# Fitting an antibody Fv to a helical patch on a Lachnospiraceae poly(A) polymerase

This site on a Lachnospiraceae poly(A) polymerase poses a problem of mixed chemistry. Its helices present leucine, isoleucine, valine and tyrosine among polar and charged neighbours, so a binder has to cover oily surface without stranding groups that need water or a hydrogen bond.

Target sequence: MKLKKNINVQAFLETVKKCDGNVYFKTIEGDQLNLKSLLSQYILVSIIENRELIRNGIIEYSMEADAPMLAQFLE

Starting Fv: VH: QVQLQQSGPRLVRPSQTLSLTCAISGDSISSDNVIWSWIRQSPSRGLEWLGRTHAKFPGANDYAVSVKSRITVNPDTSRNQFTLQLNSVTPEDTALYYCARLYFEDTFGGSAYYDYWGQGTLVTVSS VL: QSALTQPASVSGSPGQSITISCTGTSSDVRYIEHINWYQQHPDKAPKVLLYEVSKRASGVSSRFSGSKSGNTASLTISGLQAEDQADYHCSSIPLLLPDVFGGGTKLTVL

Predicted structure:
């Protein structure tokens, strides 16, 4: 699933902190960021204005119970 | 042990490009839990963060608003180094330039701080 | 002007305690939430003293302590010694905001 355009990044990362499982951002090159880590959050914030990286990346989560909270940010 | 070794010219003329290199030993530029930054220091502005790069995500570079239109920071994984290019310099860019490693503690809620710094390069922009 | 404000200078006598402040210039407390402190002796690169407001880096004396209240972080040096004479910089790397340093404080030990 992909991030919606123009999301509230602060609200998204706060929601990720509330998730029980891991939440990953994956690039088309196969790199992944576990958004539970502070470093990965800094990298994600740095790329948020890069429409090509964000548009082509996907969000994955390890626990289906987290899906309802994340749905508002995903398309 | 980690060491950051800087190199580059000390005198640059106005309107030219300032180019500096930071060579890393005792660590890999591609290490997990680190980001690489350029920071400069002048008497009038103190320490001023300029930009940072992560070797695995070069499209994720971030730059200070004050220099964003003129700066590029590039990782070079084959040489284990990263560079600063600052275009169209003026005398206001005269400063002591540092490279530094931003370390992220691998713990939940984590912390980040600059744990290793280069020796500094005093760059003068003058005719 | 930086998002973090420090006094330009502070002085103290050997054995005294002194405090250096670091205040956000806006009401946005995210700049103060995760303050680091660096010590810089003349002609040397900065060296981290404290991170995450109050955690001491490896090898840093317990004479150095940190705290925050409201929109102000503080570095306290107790038992002041001649070797403490240096510049002190606060910094913040807030998520969603740019990296920032305070203007620096010159500590003189008289």
């Amino acid at each position: 699933m992909k991030l919606k355009k123009n999301i509230n990044v602060q609200a998204f990362l706060e929601t990720v902190k509330k998730c029980d499982g891991n939440v990953y951002f994956k690039t088309i090159e196969g790199d992944q960021l576990n958004l539970k880590s502070l470093l990965s959050q800094y990298i994600l914030v740095s790329i948020i204005e890069n429409r090509e990286l964000i548009r082509n990346g996907i969000i994955e989560y390890s626990m289906e119970a987290d899906a309802p909270m994340l749905a508002q940010f995903l398309e | 042990q980690v060491q950051l070794q800087q190199s580059g010219p000390r005198l640059v003329r106005p309107s030219q490009t300032l180019s500096l290199t930071c060579a890393i030993s005792g660590d890999s530029i591609s290490s997990d839990n680190v980001i690489w930054s350029w920071i400069r220091q002048s008497p009038s502005r103190g320490l001023e963060w300029l930009g940072r790069t992560h070797a695995k995500f070069p499209g994720a570079n971030d730059y200070a608003v004050s220099v964003k239109s003129r700066i590029t920071v590039n990782p070079d994984t084959s040489r284990n180094q990263f560079t600063l290019q600052l275009n169209s310099v003026t005398p206001e860019d005269t400063a002591l330039y540092y490279c530094a490693r931003l370390y992220f503690e691998d713990t939940f809620g984590g912390s980040a701080y600059y744990d290793y710094w280069g020796q500094g390069t005093l760059v003068t922009v003058s005719s | 002007q930086s998002a973090l404000t420090q006094p330009a200078s502070v002085s103290g006598s050997p054995g005294q305690s002194i405090t250096i402040s670091c205040t956000g210039t806006s009401s946005d407390v995210r700049y103060i939430e995760h303050i680091n402190w660096y010590q810089q002796h003349p002609d040397k690169a900065p060296k981290v003293l404290l991170y995450e407001v109050s955690k001491r880096a490896s090898g840093v004396s317990s004479r150095f302590s940190g705290s925050k209240s409201g929109n102000t972080a503080s570095l306290t040096i107790s038992g002041l010694q001649a070797e403490d004479q240096a510049d002190y910089h606060c910094s913040s790397i807030p998520l969603l905001l740019p990296d920032v340093f305070g203007g620096g404080t010159k500590l003189t030990v008289l």

All structures and effects on binding here are computed, not measured. Numbering runs sequentially along each chain and follows no antibody scheme. Binder residues are marked heavy or light, and each candidate is built from and compared with the incumbent, the best design so far.

## Heavy Asn33 to Asp, Asn61 to Leu and Phe104 to Arg

What these replacements do to predicted binding is weaken it greatly. In the incumbent, heavy Phe104 in CDR-H3 rests against target Leu38, Leu39 and Tyr42, while heavy Asn33 and Asn61 only graze target Leu39 and Ser46, respectively. The candidate has no reliable bound model. Arginine's charge plausibly suits that oily patch poorly, though its effect is not isolated.

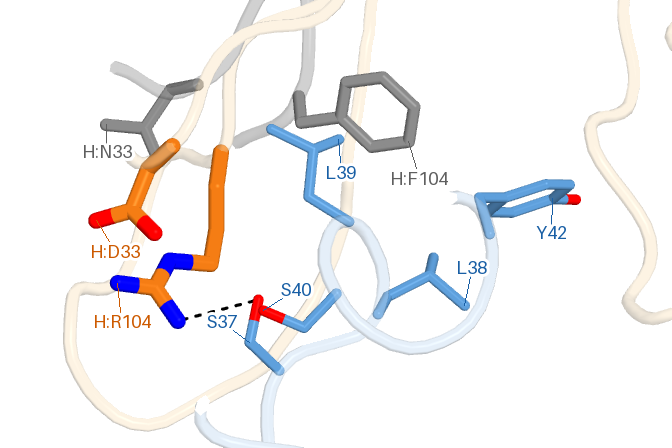
Heavy Phe104 to Arg and Asn33 to Asp near target Leu38, Leu39 and Tyr42, with old side chains gray, new ones orange and target residues blue. These views use one predicted model apiece and draw its polar contacts as dashes; the text goes by what most predictions agree on, which may be fewer bonds.

## Heavy Val34 to Asn and Phe104 to Tyr, light Leu96 to Glu

My read on this candidate is a large predicted loss in affinity. Light Leu96 in CDR-L3 covers target Val9, Gln10 and Val45, and heavy Val34 in CDR-H1 brushes target Leu39. The new contacts are uncertain, but all three replacements add polarity near hydrocarbon, where shedding water may be costly.

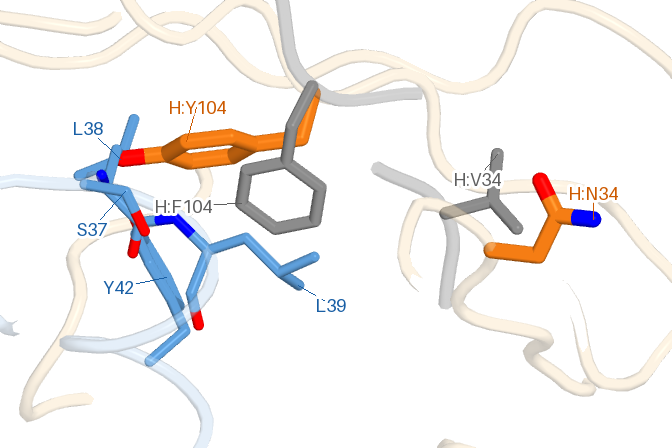
Heavy Phe104 to Tyr and Val34 to Asn, overlaid on the incumbent's pose beside target Leu38, Leu39 and Tyr42.

## Heavy Asn61 to Trp and Phe104 to Tyr

Computed against the incumbent, this pair is strongly negative for binding. No dependable pose emerges. Tyrosine may bring an unsatisfied hydroxyl toward target Leu38 and Leu39, or tryptophan may crowd CDR-H2 near target Ser46.

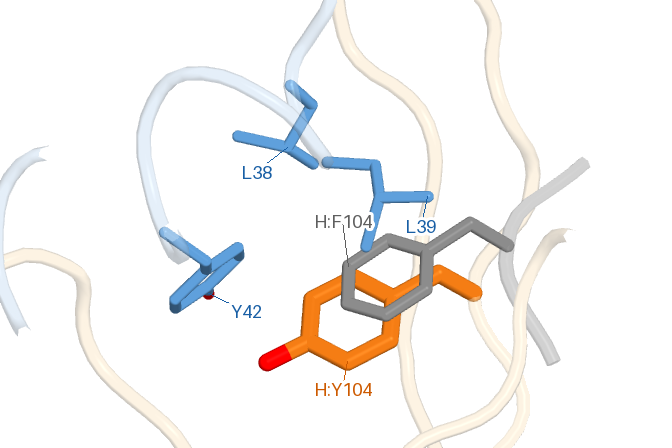
Heavy Phe104 to Tyr beside target Leu38, Leu39 and Tyr42.

## Heavy Ser111 to Gly, light Leu95 to Glu and Leu96 to Ile

The modelled effect of these replacements is to weaken binding. Light Leu95 in CDR-L3 nestles among target Leu13, Gln41, Tyr42 and Val45, whereas heavy Ser111 in CDR-H3 hardly reaches target Leu38. Glutamate in that largely nonpolar hollow is the likeliest culprit, although the candidate cannot be placed reliably and isoleucine's different branching could also matter.

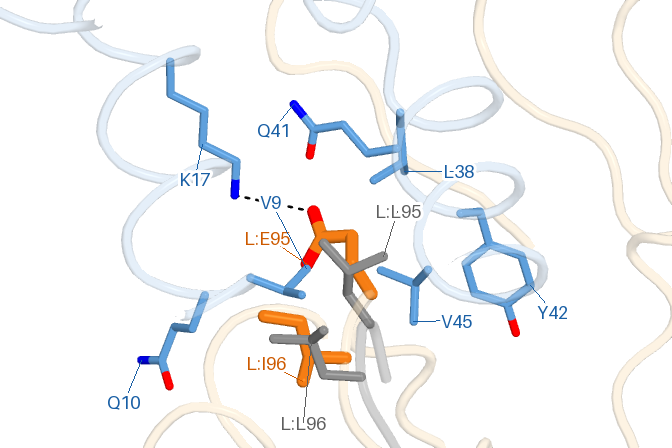
Light Leu95 to Glu and Leu96 to Ile among target Val9, Gln10, Gln41, Tyr42 and Val45.

## Heavy Phe57 to Arg, light Ile93 to Thr

I read this pair as a steep drop in expected affinity. Heavy Phe57 in CDR-H2 lies against target Asp31, Leu33 and Ile43. Light Ile93 in CDR-L3 leans on target Tyr42 and hydrogen-bonds to it through the backbone. Arginine could in principle pair with the aspartate, but no trustworthy pose supports that, and both replacements sacrifice hydrophobic surface.

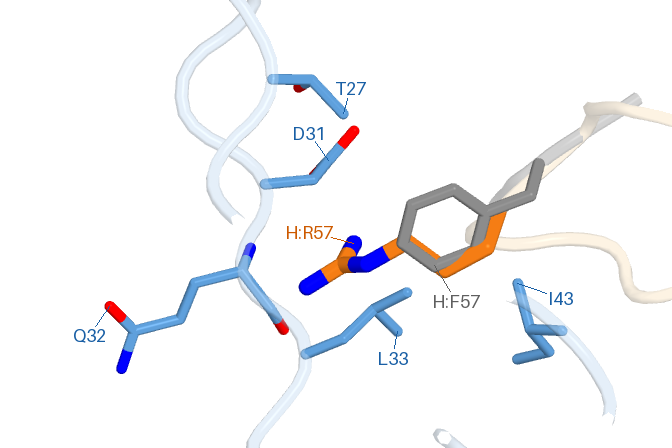
Heavy Phe57 to Arg, overlaid on the incumbent's pose near target Asp31, Leu33 and Ile43.

## Heavy Ala60 to Asp and Phe104 to Leu, light Pro94 to Asn

The computed comparison with the incumbent comes out heavily negative for binding. Heavy Ala60 in CDR-H2 meets target Ile47, an awkward neighbour for a carboxylate. Light Pro94 only skims target Tyr42 but may hold CDR-L3 in shape. With the new geometry unresolved, both explanations remain inferences.

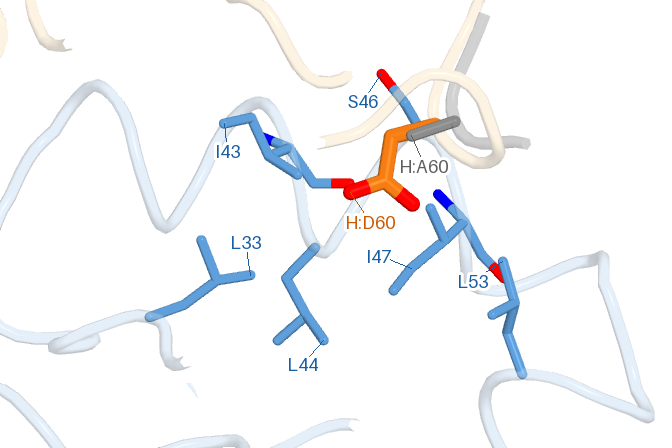
Heavy Ala60 to Asp, overlaid on the incumbent's pose near target Ile43, Ser46 and Ile47.

## Heavy Phe104 to Leu, light Ile93 to Leu

What these leucines do to predicted binding is leave it about as is. Heavy Leu104 still covers target Leu38, Leu39 and Tyr42. Light Leu93 keeps the backbone hydrogen bond to target Tyr42 but no longer leans on it. Heavy Ile35 and Arg52 gain contact with that tyrosine, while light Leu95 loses its hydrogen bond to it.

Leucine thus seems tolerable at heavy position 104, which points suspicion at the previous candidate's other replacements. The incumbent stays.

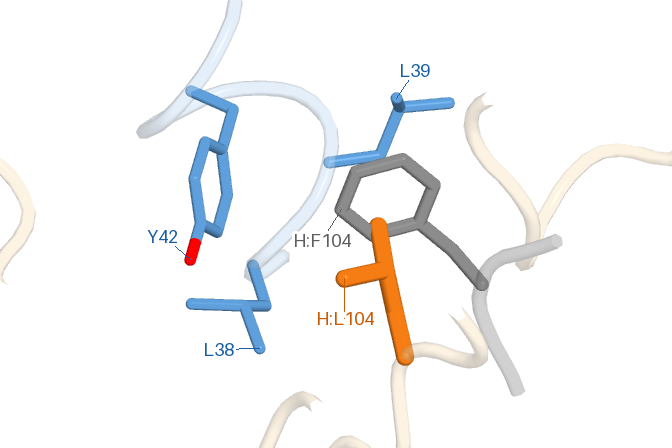
Heavy Phe104 to Leu beside target Leu38, Leu39 and Tyr42.

## Light Ile93 to Lys and Pro94 to Leu

My read here is a major loss in modelled affinity. The pair puts a charge beside target Tyr42 and removes proline's backbone restraint. Either could unsettle CDR-L3, but the bound model is too uncertain to say which.

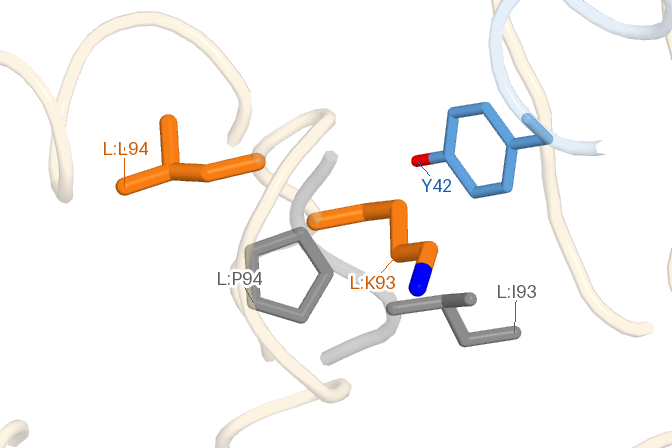
Light Ile93 to Lys and Pro94 to Leu beside target Tyr42.

## Heavy Phe104 to Ile, light Ile93 to Pro

Computed against the incumbent, the outcome is negative for binding. Heavy Ile104 keeps the phenylalanine's partners, but light Pro93 scarcely meets target Tyr42, and the backbone hydrogen bonds from light positions 93 and 95 both disappear. Proline may distort the loop, and a new hydrogen bond from heavy Arg52 to target Ser46 apparently cannot compensate.

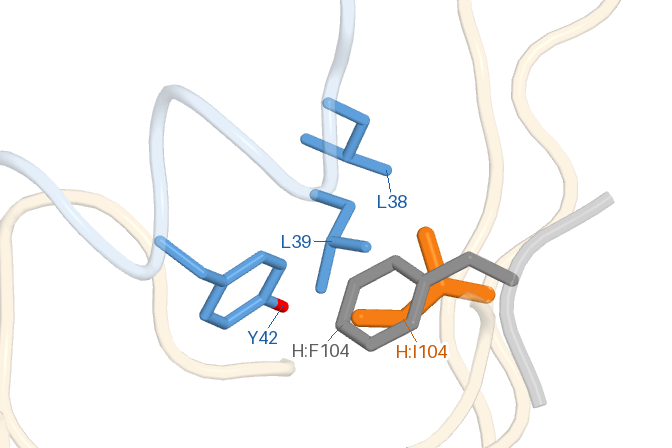
Heavy Phe104 to Ile beside target Leu38, Leu39 and Tyr42.

## Light Arg30 to Lys, Ile93 to Met and Pro94 to Arg

What this trio does to expected binding is weaken it. Light Arg30 in CDR-L1 hydrogen-bonds to target Gln10, which the shorter lysine may not reach. The other replacements again alter the loop beside target Tyr42. Without a credible pose, the cause stays open.

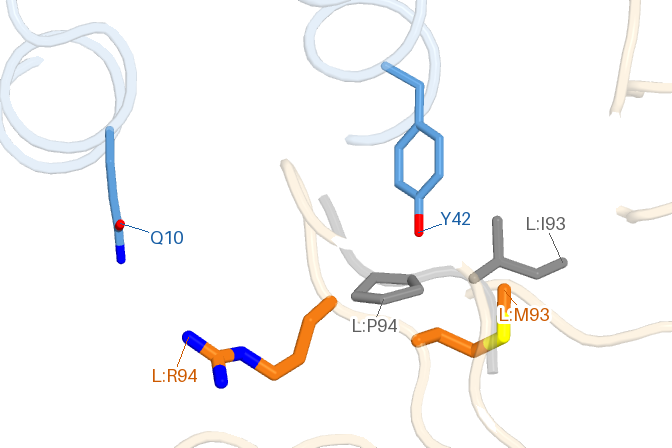
Light Ile93 to Met and Pro94 to Arg with target Gln10 and Tyr42.

## Heavy Arg52 to Tyr, Ala60 to Tyr and Phe104 to Ile

I read these replacements as a large predicted loss in affinity. In CDR-H2, heavy Arg52 sits at the fringe of target Tyr42 and Ser46, and heavy Ala60 already reaches target Ile47 despite its small size. Two tyrosines may overfill this space, though the candidate's placement is unreliable.

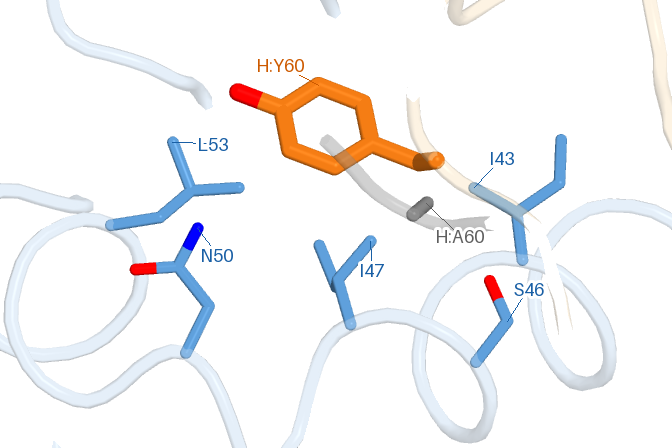
Heavy Ala60 to Tyr near target Ile43, Ser46, Ile47 and Leu53.

## Heavy Asn33 to Thr and Phe104 to Trp

Set against the incumbent, this pair computes as negative for binding. Heavy Thr33 in CDR-H1 remains marginal to target Leu39. Heavy Trp104 holds target Leu39 and Tyr42 but lets go of Leu38, suggesting that the larger ring fits less well. New hydrogen bonds from heavy Arg52 to target Ser46, and between the backbones of heavy Thr107 and target Leu38, do not rescue it. The starting design remains the incumbent.

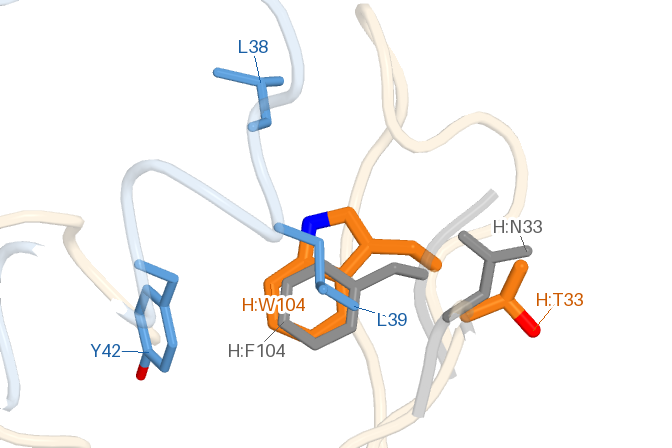
Heavy Phe104 to Trp and Asn33 to Thr near target Leu38, Leu39 and Tyr42.

## Heavy His54 to Phe and Gly59 to Phe, light Asp99 to Glu

What these replacements do to predicted binding is strengthen it. In CDR-H2, heavy His54 contacts target Ile43, whereas phenylalanine also reaches target Leu39 and Tyr42. Heavy Gly59 merely brushes target Ile47 and Asn50, but its replacement spreads over target Asp31, Ile47 and Leu53. Light position 99 makes no lasting target contact either way.

Burying more nonpolar surface plausibly outweighs the loss of light Leu95's backbone hydrogen bond, though no single replacement can claim the gain. All three are carried forward.

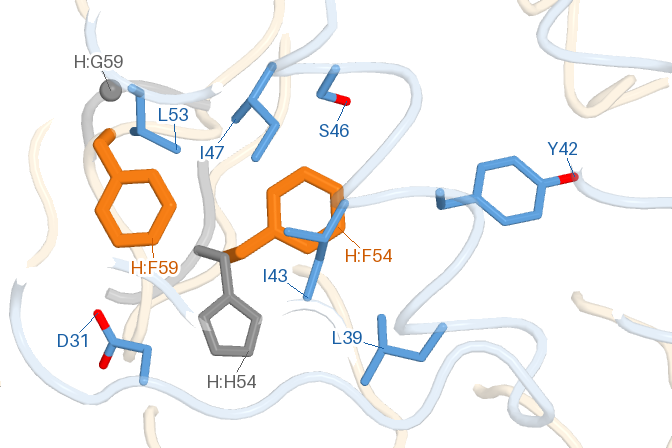
Heavy His54 to Phe and Gly59 to Phe among target Asp31, Leu39, Tyr42, Ile43, Ile47 and Leu53.

## Heavy Phe57 to Met and Ser111 to Gly

My read on this pair is a predicted gain in affinity. Heavy Met57 keeps the ring's contacts with target Asp31, Leu33 and Ile43, and heavy Gly111, like the serine, only grazes target Leu38. Elsewhere, heavy Phe54 leaves target Tyr42, heavy Phe108 leaves target Lys36 and light Leu96 leaves target Val9.

The contacts do not explain the gain, though added flexibility might ease strain. Both replacements join the incumbent.

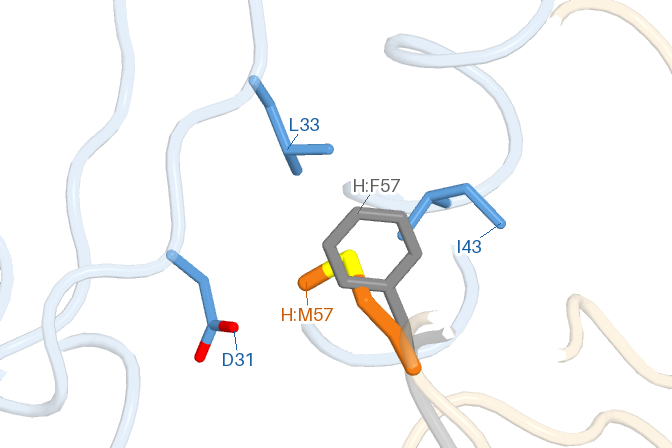
Heavy Phe57 to Met beside target Asp31, Leu33 and Ile43.

## Heavy Val34 to Ile and Ala112 to Pro, light Leu96 to Met

Computed against the incumbent, this candidate is positive for binding. Light Met96 retains target Gln10 and Val45 and regains Val9, perhaps through its longer reach. Heavy Ala112 only skims target Leu38, whereas proline settles against target Tyr42 and may stiffen CDR-H3. Heavy Ile34 stays at the edge of target Leu39.

Target Ser46 also gains a hydrogen bond with the backbone of heavy Ala60 and contact with heavy Asp62, while heavy Phe108 reaches target Lys17. The three replacements are kept together, their separate contributions unknown.

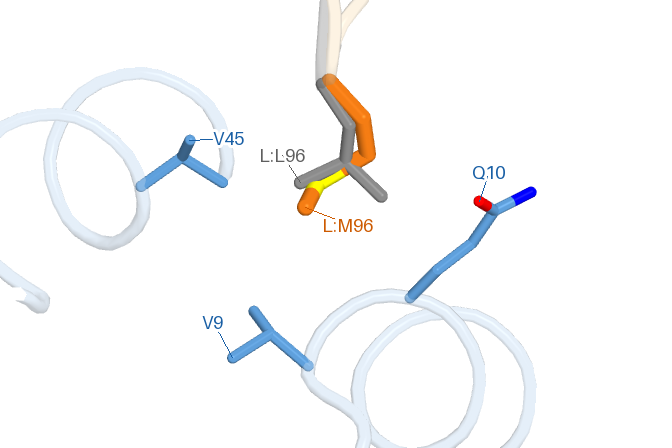
Light Leu96 to Met beside target Val9, Gln10 and Val45.

## What the target wants

This last candidate is the best overall and is predicted to bind far better than the starting Fv.

Final Fv: VH: QVQLQQSGPRLVRPSQTLSLTCAISGDSISSDNIIWSWIRQSPSRGLEWLGRTFAKMPFANDYAVSVKSRITVNPDTSRNQFTLQLNSVTPEDTALYYCARLYFEDTFGGGPYYDYWGQGTLVTVSS VL: QSALTQPASVSGSPGQSITISCTGTSSDVRYIEHINWYQQHPDKAPKVLLYEVSKRASGVSSRFSGSKSGNTASLTISGLQAEDQADYHCSSIPLMLPEVFGGGTKLTVL

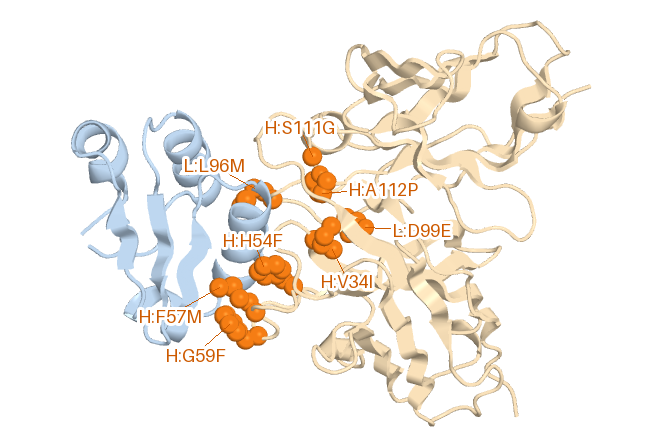
The final complex, with the target pale blue, the binder pale orange and side chains that differ from the start as orange spheres.

The predictions favor broad, uncharged coverage of the target's hydrophobic face. In CDR-H2, that means phenylalanines at heavy positions 54 and 59 over target Leu39, Ile43, Ile47 and Leu53, methionine at heavy 57 beside target Leu33, and a small residue at heavy 60. Heavy 104 suits phenylalanine against target Leu38, Leu39 and Tyr42, with leucine apparently tolerated. Heavy Ile35, Phe108 and Pro112 extend that cover.

On the light chain, the predictions favor aliphatic residues at 93 and 95 flanking Pro94, with their backbone hydrogen bonds to target Tyr42. Light Met96 spans target Val9 and Val45, and light Arg30 supplies a polar partner for target Gln10.

They disfavor new charges facing the oily surface, rings larger or more polar than phenylalanine at heavy 104, and adding or removing proline at light 93 and 94. Because every candidate combines replacements, these preferences are inferences from groups of changes.